# Recognition of a Thauera HPt domain by a helical minibinder

A tryptophan, the only one in the target sequence, marked the binding site on this HPt domain-containing protein from Thauera. It lay on a largely helical surface that mixed nonpolar side chains with polar and charged ones, facing a minibinder of 76 residues.

Target sequence: MGAHTYLHFDPDGLLADLFDNIDIVRSVLDTFAKWKDSVHAELRTATDNADAVHLARITHTLRGSLAQIHARPALELSRALEARCKNSTEFRPQAADTEALQRELQAVADDIAHYLASI

Starting binder: MTKIEITIEFLEIVLEIAKIYGDKGYDGVIHVLNIFASDEVPDLLEIKREVKQAKKEDVIALLEKKLKKQEKIHNQ

Predicted complex (target, then binder):
Amino acid sequence: MGAHTYLHFDPDGLLADLFDNIDIVRSVLDTFAKWKDSVHAELRTATDNADAVHLARITHTLRGSLAQIHARPALELSRALEARCKNSTEFRPQAADTEALQRELQAVADDIAHYLASI
Amino acid sequence: MTKIEITIEFLEIVLEIAKIYGDKGYDGVIHVLNIFASDEVPDLLEIKREVKQAKKEDVIALLEKKLKKQEKIHNQ
Repeated sequence: MGAHTYLHFDPDGLLADLFDNIDIVRSVLDTFAKWKDSVHAELRTATDNADAVHLARITHTLRGSLAQIHARPALELSRALEARCKNSTEFRPQAADTEALQRELQAVADDIAHYLASI
Repeated sequence: MTKIEITIEFLEIVLEIAKIYGDKGYDGVIHVLNIFASDEVPDLLEIKREVKQAKKEDVIALLEKKLKKQEKIHNQ
């Protein structure tokens, strides 16, 4: 509909993946947006517990889901954080270690909300 | 959102794809399952494996069975 440029995910790519079916895309993005709030809470829990194993699991799941909606900046942050969790036995994640990812996930959610309002 | 709620939501979406597009919807079913099929949502990972092994004519029935099971657990 509009000519808005989305920086945090690629809705045209997702629409093409899903048969140009707007209703299915809407359902997927609605579910992703609901799930994202749980992700913020899980990231907080993992850093509250300094739990790199838990953080690795969360970021691994995020890599998969963010790739499928073409959220490349968030995907790269998730990949980097997962690698840090897996490559360092001494890593004790703190709240600051997830701040960039949490900001980018919120930016993805903001782009999704704008897109859903435009269709 | 709980893991069972995510599983139910995604089963509903992939079932809709399968019903609308039939065999042509297979890649879309897999695409959506890939969003959450991970060690964090192991039921979706197992459902993806079963869909990959099923005959395409059986996919709708498979997904309906899985959805009913998850709903029964959720609604106790």

All structures and outcomes described here were predicted by computation, and none was measured.

In the starting model, the binder's first helix ran from the target's tryptophan, W35, past T31, V28 and I24 to a target loop bearing F19 and N21. Its second helix met target D17, V28, W35, S65 and Q68, and the following loop reached target T61 and R57. Each trial altered the working design, the best sequence up to that point.

## The second helix and its surroundings

Trial 1 evaluated Y21R/I35M, which was predicted to bind far more weakly than the starting design. Binder Y21, at the end of the first helix, had rested against target F19 and hydrogen-bonded to N21, while binder I35 had lain against target S65 and Q68. The variant could not be placed reliably on the target. Losing the aromatic ring, or trading a branched side chain for flexible methionine, might have loosened the fit, but the two effects could not be separated.

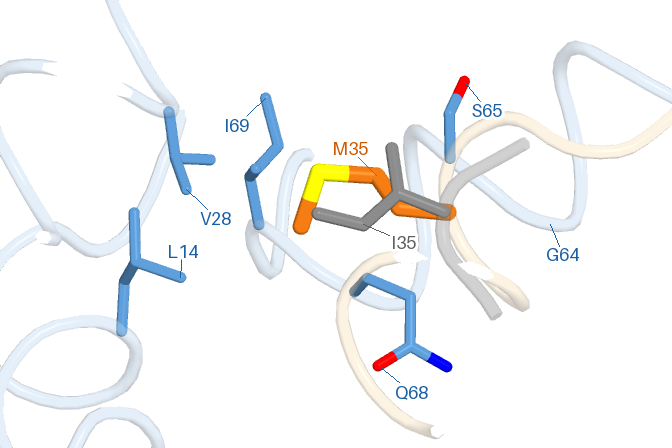
The I35M change near target V28, S65, Q68 and I69, with the old side chain in gray, the new one in orange and target residues in blue. Dashes in these pictures mark polar contacts in a single prediction; some don't hold up in repeat predictions, and the text doesn't count them.

When V32L/N34S was introduced in trial 2, predicted binding was greatly weakened. On the second helix, V32 had touched target V28, and N34 had touched target Q68. No dependable model of the new contacts emerged. Leucine may have crowded a space suited to valine, or serine may have been too short to reach the glutamine.

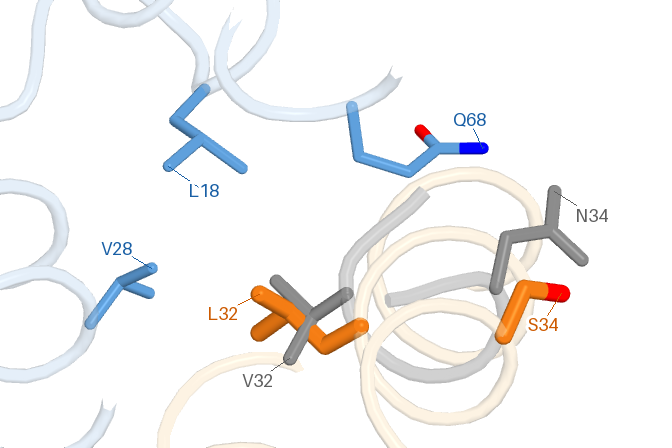
V32L and N34S, shown with target L18, V28 and Q68.

The G28I/H31S variant of trial 3 was expected to show much weaker binding than the working design. Binder G28 had only grazed target L18 and F19, whereas H31 had hydrogen-bonded to target D17 and to both the side chain and backbone of Q68. The variant's position was uncertain. Serine probably could not span those partners, and isoleucine may have needed more room than the glycine site offered.

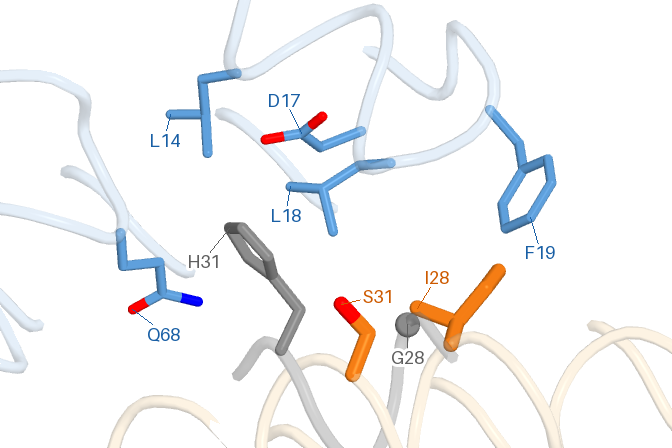
G28I and H31S beside target D17, L18, F19 and Q68.

## Opposite the tryptophan

With I6L installed in trial 4, the design was predicted to be a superior binder. This residue, early in the first helix, leaned on target W35 both before and after the change. Leucine has the same volume as isoleucine but branches farther from the backbone and generally favors a helix more. A better fit to the indole ring or a steadier helix was therefore plausible, although the contacts did not settle the reason. I6L was carried forward.

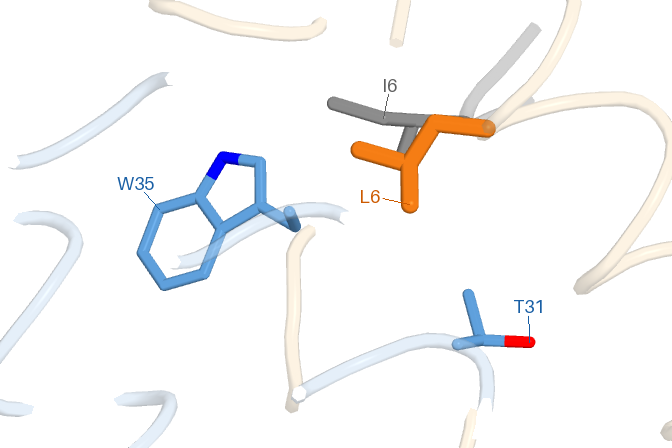
I6L beside target T31 and W35.

## The flanks of the site and the binder's outer surface

In trial 5, the computed affinity conferred by Y21F/I35R/E40S trailed that of the working design by a wide margin. The changes removed the hydroxyl that faced target N21, put a long cation where isoleucine had met target S65 and Q68, and deleted the loop carboxylate paired with target R57. Any of these could have mattered, and no trustworthy arrangement of the complex was available to distinguish them.

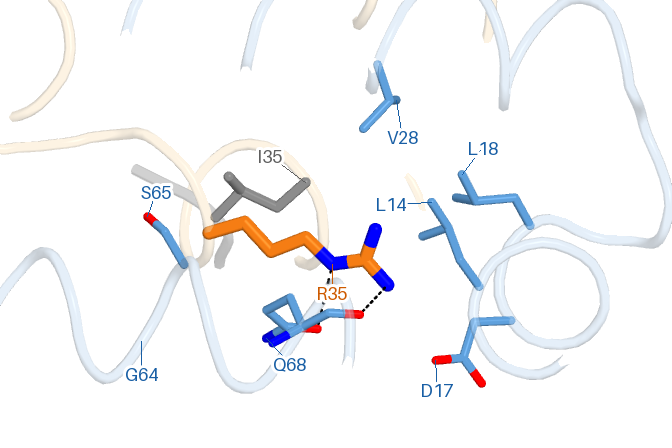
I35R among target residues including V28, S65 and Q68.

Trial 6 evaluated E57K, which was predicted to bind about as strongly as the working design. The position lay on the binder's fourth helix, where neither glutamate nor lysine kept in contact with the target. That separation probably explained why a charge reversal mattered so little. The change was not retained.

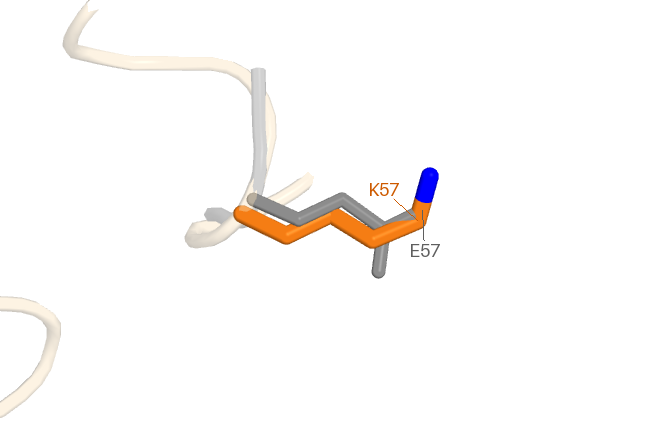
E57K on the binder, with no target residue near enough to be drawn.

When E16M/G28D was introduced in trial 7, modelled binding fell sharply. Binder E16, on the first helix, had brushed target I24, and G28 had sat just within reach of target L18 and F19. The variant had no well-defined placement. A carboxylate beside those nonpolar residues could have been costly to strip of water, though this trial did not isolate its effect.

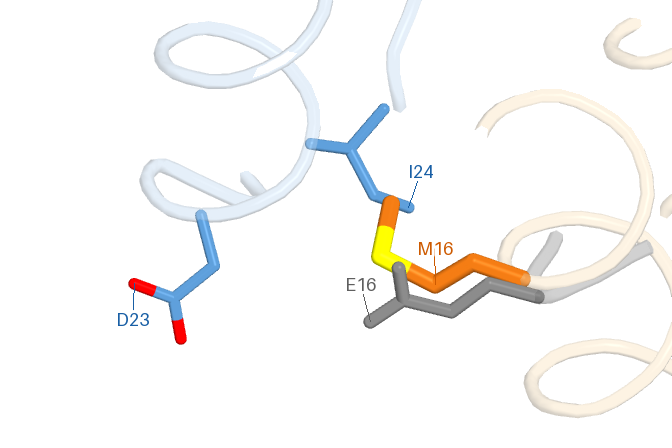
E16M near target D23 and I24, with the variant laid onto the earlier design's pose.

The D27E/H31K/E40D variant of trial 8 was expected to bind on par with the working design. Binder position 27 had no lasting target contact with either acid. K31 kept the histidine's hydrogen bonds to target Q68 and formed a salt bridge with target D17. Meanwhile, the shorter D40 lost the salt bridge to target R57 and remained near the like charge of target E42. A gain and a loss may have cancelled, and none of these changes was kept from this trial.

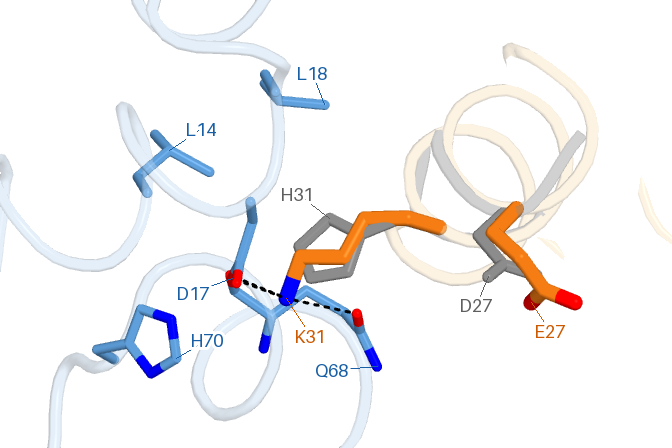
H31K and D27E, shown with target D17, L18, Q68 and H70.

## Along the paired helices

In trial 9, the predicted affinity of E9D/I17H/D39T fell far below that of the working design. Binder E9 had hydrogen-bonded to target T31 and formed a salt bridge with K34, and binder I17 had nestled against target F19 and I24. D39, in the binder's loop, had no regular partner. The new contacts could not be established, but aspartate's shorter reach and histidine's polarity in a nonpolar patch were both plausible liabilities.

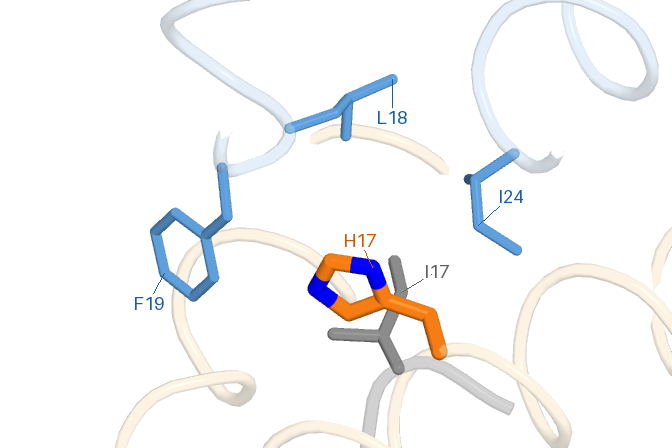
I17H beside target L18, F19 and I24.

With L6P/V32G installed in trial 10, the design was modelled as a far inferior binder. L6 had covered target W35 and V32 had met target V28, so nonpolar contacts on both helices were altered at once. No credible binding geometry resulted. Proline lacks the amide hydrogen used in helical bonding, while glycine adds flexibility and has no side chain to bury, so folding as well as packing may have suffered.

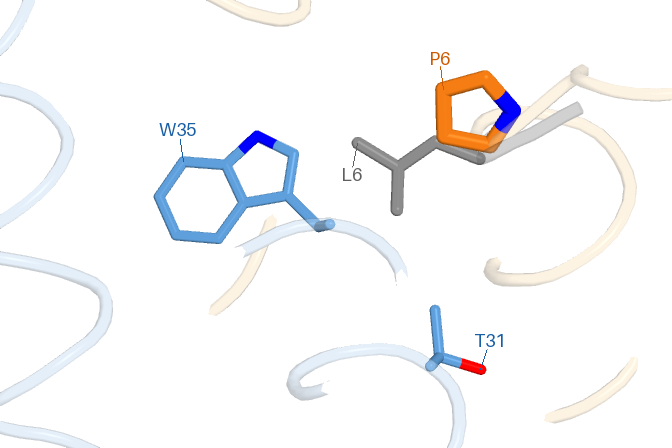
L6P near target T31 and W35, with the variant superimposed on the earlier design's pose.

Trial 11 evaluated I20M/Y21P/F36E, which was predicted to bind much more weakly than the working design. Binder I20 had only skimmed target N21, but Y21 had engaged target F19 and N21, and binder F36 had sat against target F32 and W35. The variant's orientation was unresolved. Proline in place of the tyrosine and a charge facing the target's aromatic pair were both likely costs, with neither tested alone.

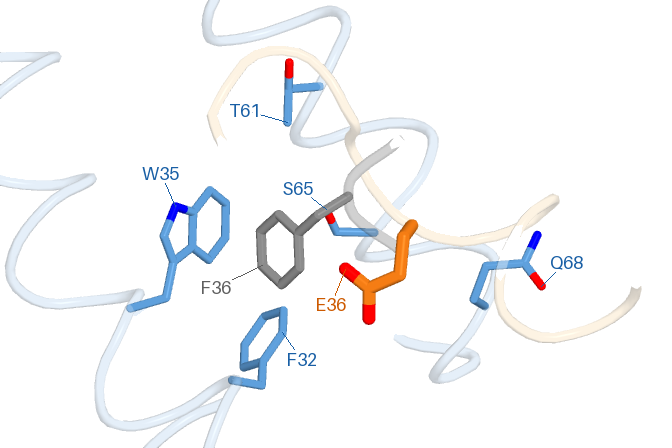
F36E near target F32, W35, T61 and S65, with the variant overlaid on the earlier design's pose.

When E16M was introduced alone in trial 12, predicted binding was weakened. Methionine settled against target I24, which glutamate had merely brushed, so the added contact did not explain the decline. Perhaps this edge position was better served by a charged, well-hydrated side chain. The loss was smaller than in trial 7, suggesting that G28D had added a penalty there.

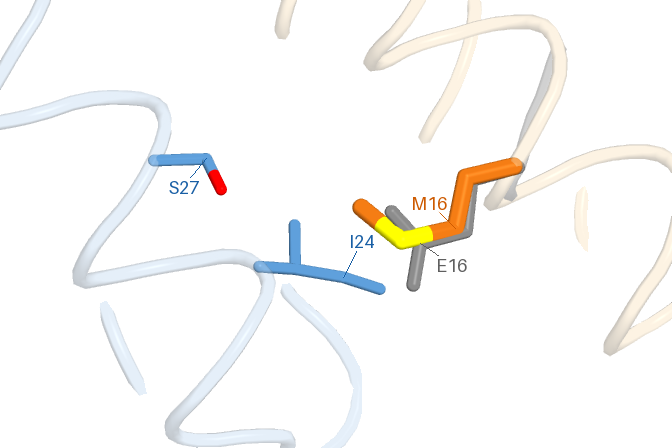
E16M beside target I24 and S27.

## Polar pairs and aromatic contacts

The H31K/F36I variant of trial 13 was expected to show stronger binding than the working design. K31 again formed a salt bridge with target D17 while preserving the hydrogen bonds to Q68. I36 stayed against target W35 but no longer reached F32, and binder I35 gained a backbone-to-backbone hydrogen bond with target S65. Lysine's flexible, charged side chain seemed well matched to an acid beside a glutamine, but the benefit could not be assigned to either change alone. Both joined I6L in the working design.

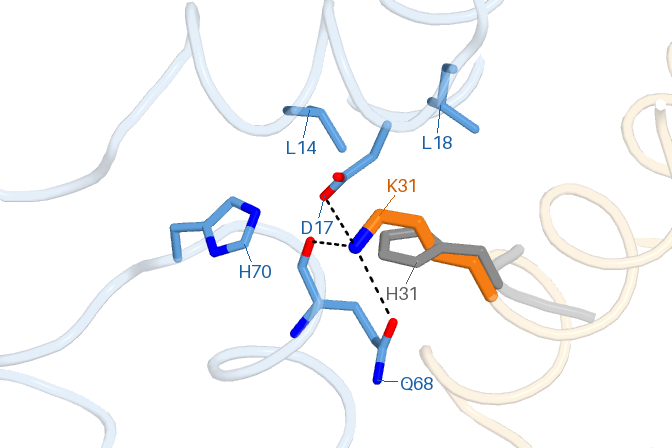
H31K among target L14, D17, L18, Q68 and H70.

With E9S/D39Y installed in trial 14, the design was predicted to be a much poorer binder. S9 scarcely reached target T31 and lost both the hydrogen bond to it and the salt bridge to target K34. Y39, like the aspartate before it, found no steady partner. Nearby, the hydrogen bond from binder S38 to target T61 and the salt bridge from binder E40 to target R57 also disappeared. The cost could thus have arisen on the first helix, in the loop, or in both.

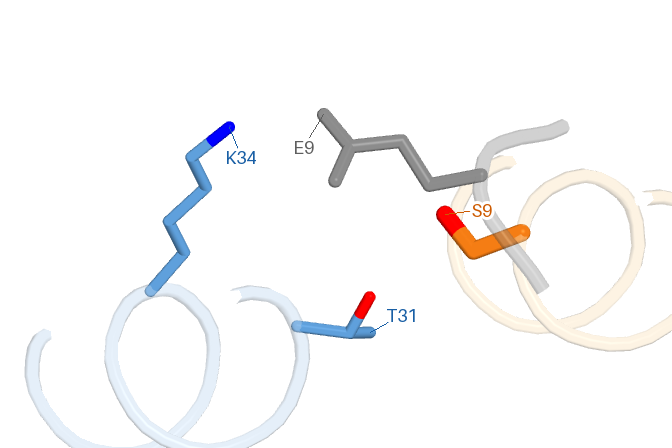
E9S beside target T31 and K34.

In trial 15, the computed affinity conferred by Y21F lagged far behind that of the working design. Tyrosine had offered a ring to target F19 and a hydrogen bond to target N21. Phenylalanine lacked only the hydroxyl, yet the variant could no longer be positioned with confidence. This single change suggested that the hydroxyl helped to anchor the end of the first helix, in keeping with the declines in the other variants that replaced Y21.

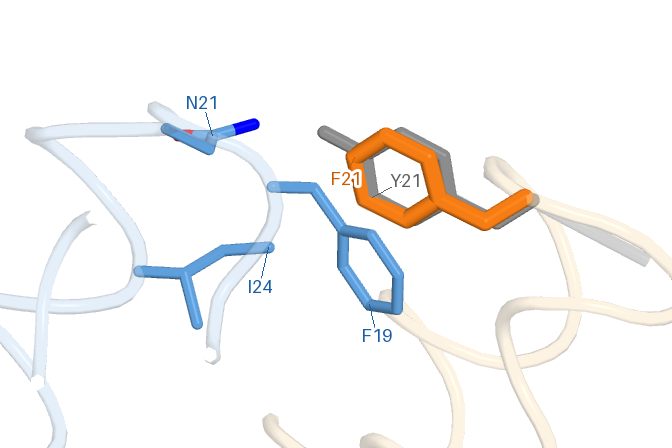
Y21F beside target F19, N21 and I24.

Trial 16 evaluated F10V/D23E/I36F, which was predicted to bind more strongly than the working design. On the first helix, V10 made only glancing contact with target T31, where F10 had packed. The restored F36 lay against target T31 and F32, whereas I36 had met W35. Binder position 23 remained without a steady partner.

Elsewhere, binder M1 gained contact with target W35. Binder I35 reached target I69, and its backbone hydrogen bond to target S65 no longer involved the serine's backbone. Binder E9 and I17 lost their packing against target T31 and F19, respectively. A smaller residue at binder position 10 may have made room for the ring at 36, which would fit phenylalanine being dispensable in trial 13, but no variant isolated this effect. All three changes were kept.

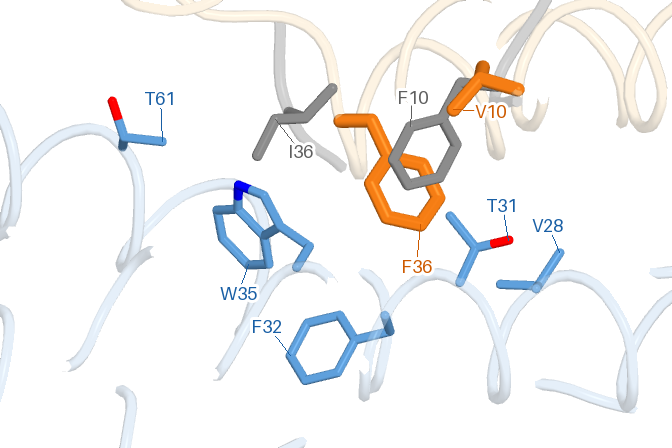
I36F and F10V, shown with target V28, T31, F32, W35 and T61.

## The interface as a whole

The design from trial 16 ranked best overall and was predicted to bind far better than the start, with a confidently modelled interface. Its net changes were I6L/F10V/D23E/H31K.

Final binder: MTKIELTIEVLEIVLEIAKIYGEKGYDGVIKVLNIFASDEVPDLLEIKREVKQAKKEDVIALLEKKLKKQEKIHNQ

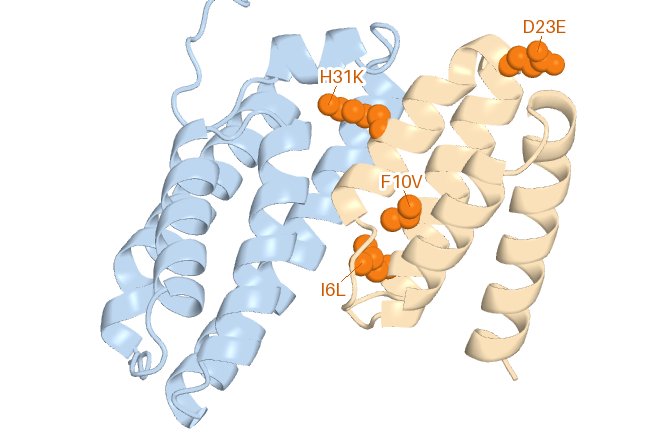
The whole final complex, with the target in pale blue, the binder in pale orange and the side chains that differ from the start as orange spheres.

The predictions favored a nonpolar face on two helices, bordered by polar groups of the right reach. The clearest evidence, from single changes, supported leucine at binder position 6 against target W35, tyrosine at 21 against target F19 and N21, and glutamate over methionine at 16 beside target I24.

Combined changes and the final model gave less direct support to the rest. Aliphatic side chains at binder positions 13, 17 and 32 covered target I24 and V28, while binder N34 and I35 met target Q68. Binder position 36 accepted phenylalanine or isoleucine near the target's aromatic pair, with phenylalanine accompanying valine at 10 in the best design. The favored charges were long and complementary: binder E9 for target K34, binder K31 for target D17 and Q68, and binder E40 for target R57.

The predictions disfavored losing the hydroxyl of binder Y21. They also ran against combinations that shortened binder E9, replaced G28 with a larger residue, resized V32, put proline in the first helix, or brought polar or charged side chains to binder positions 17, 35 and 36.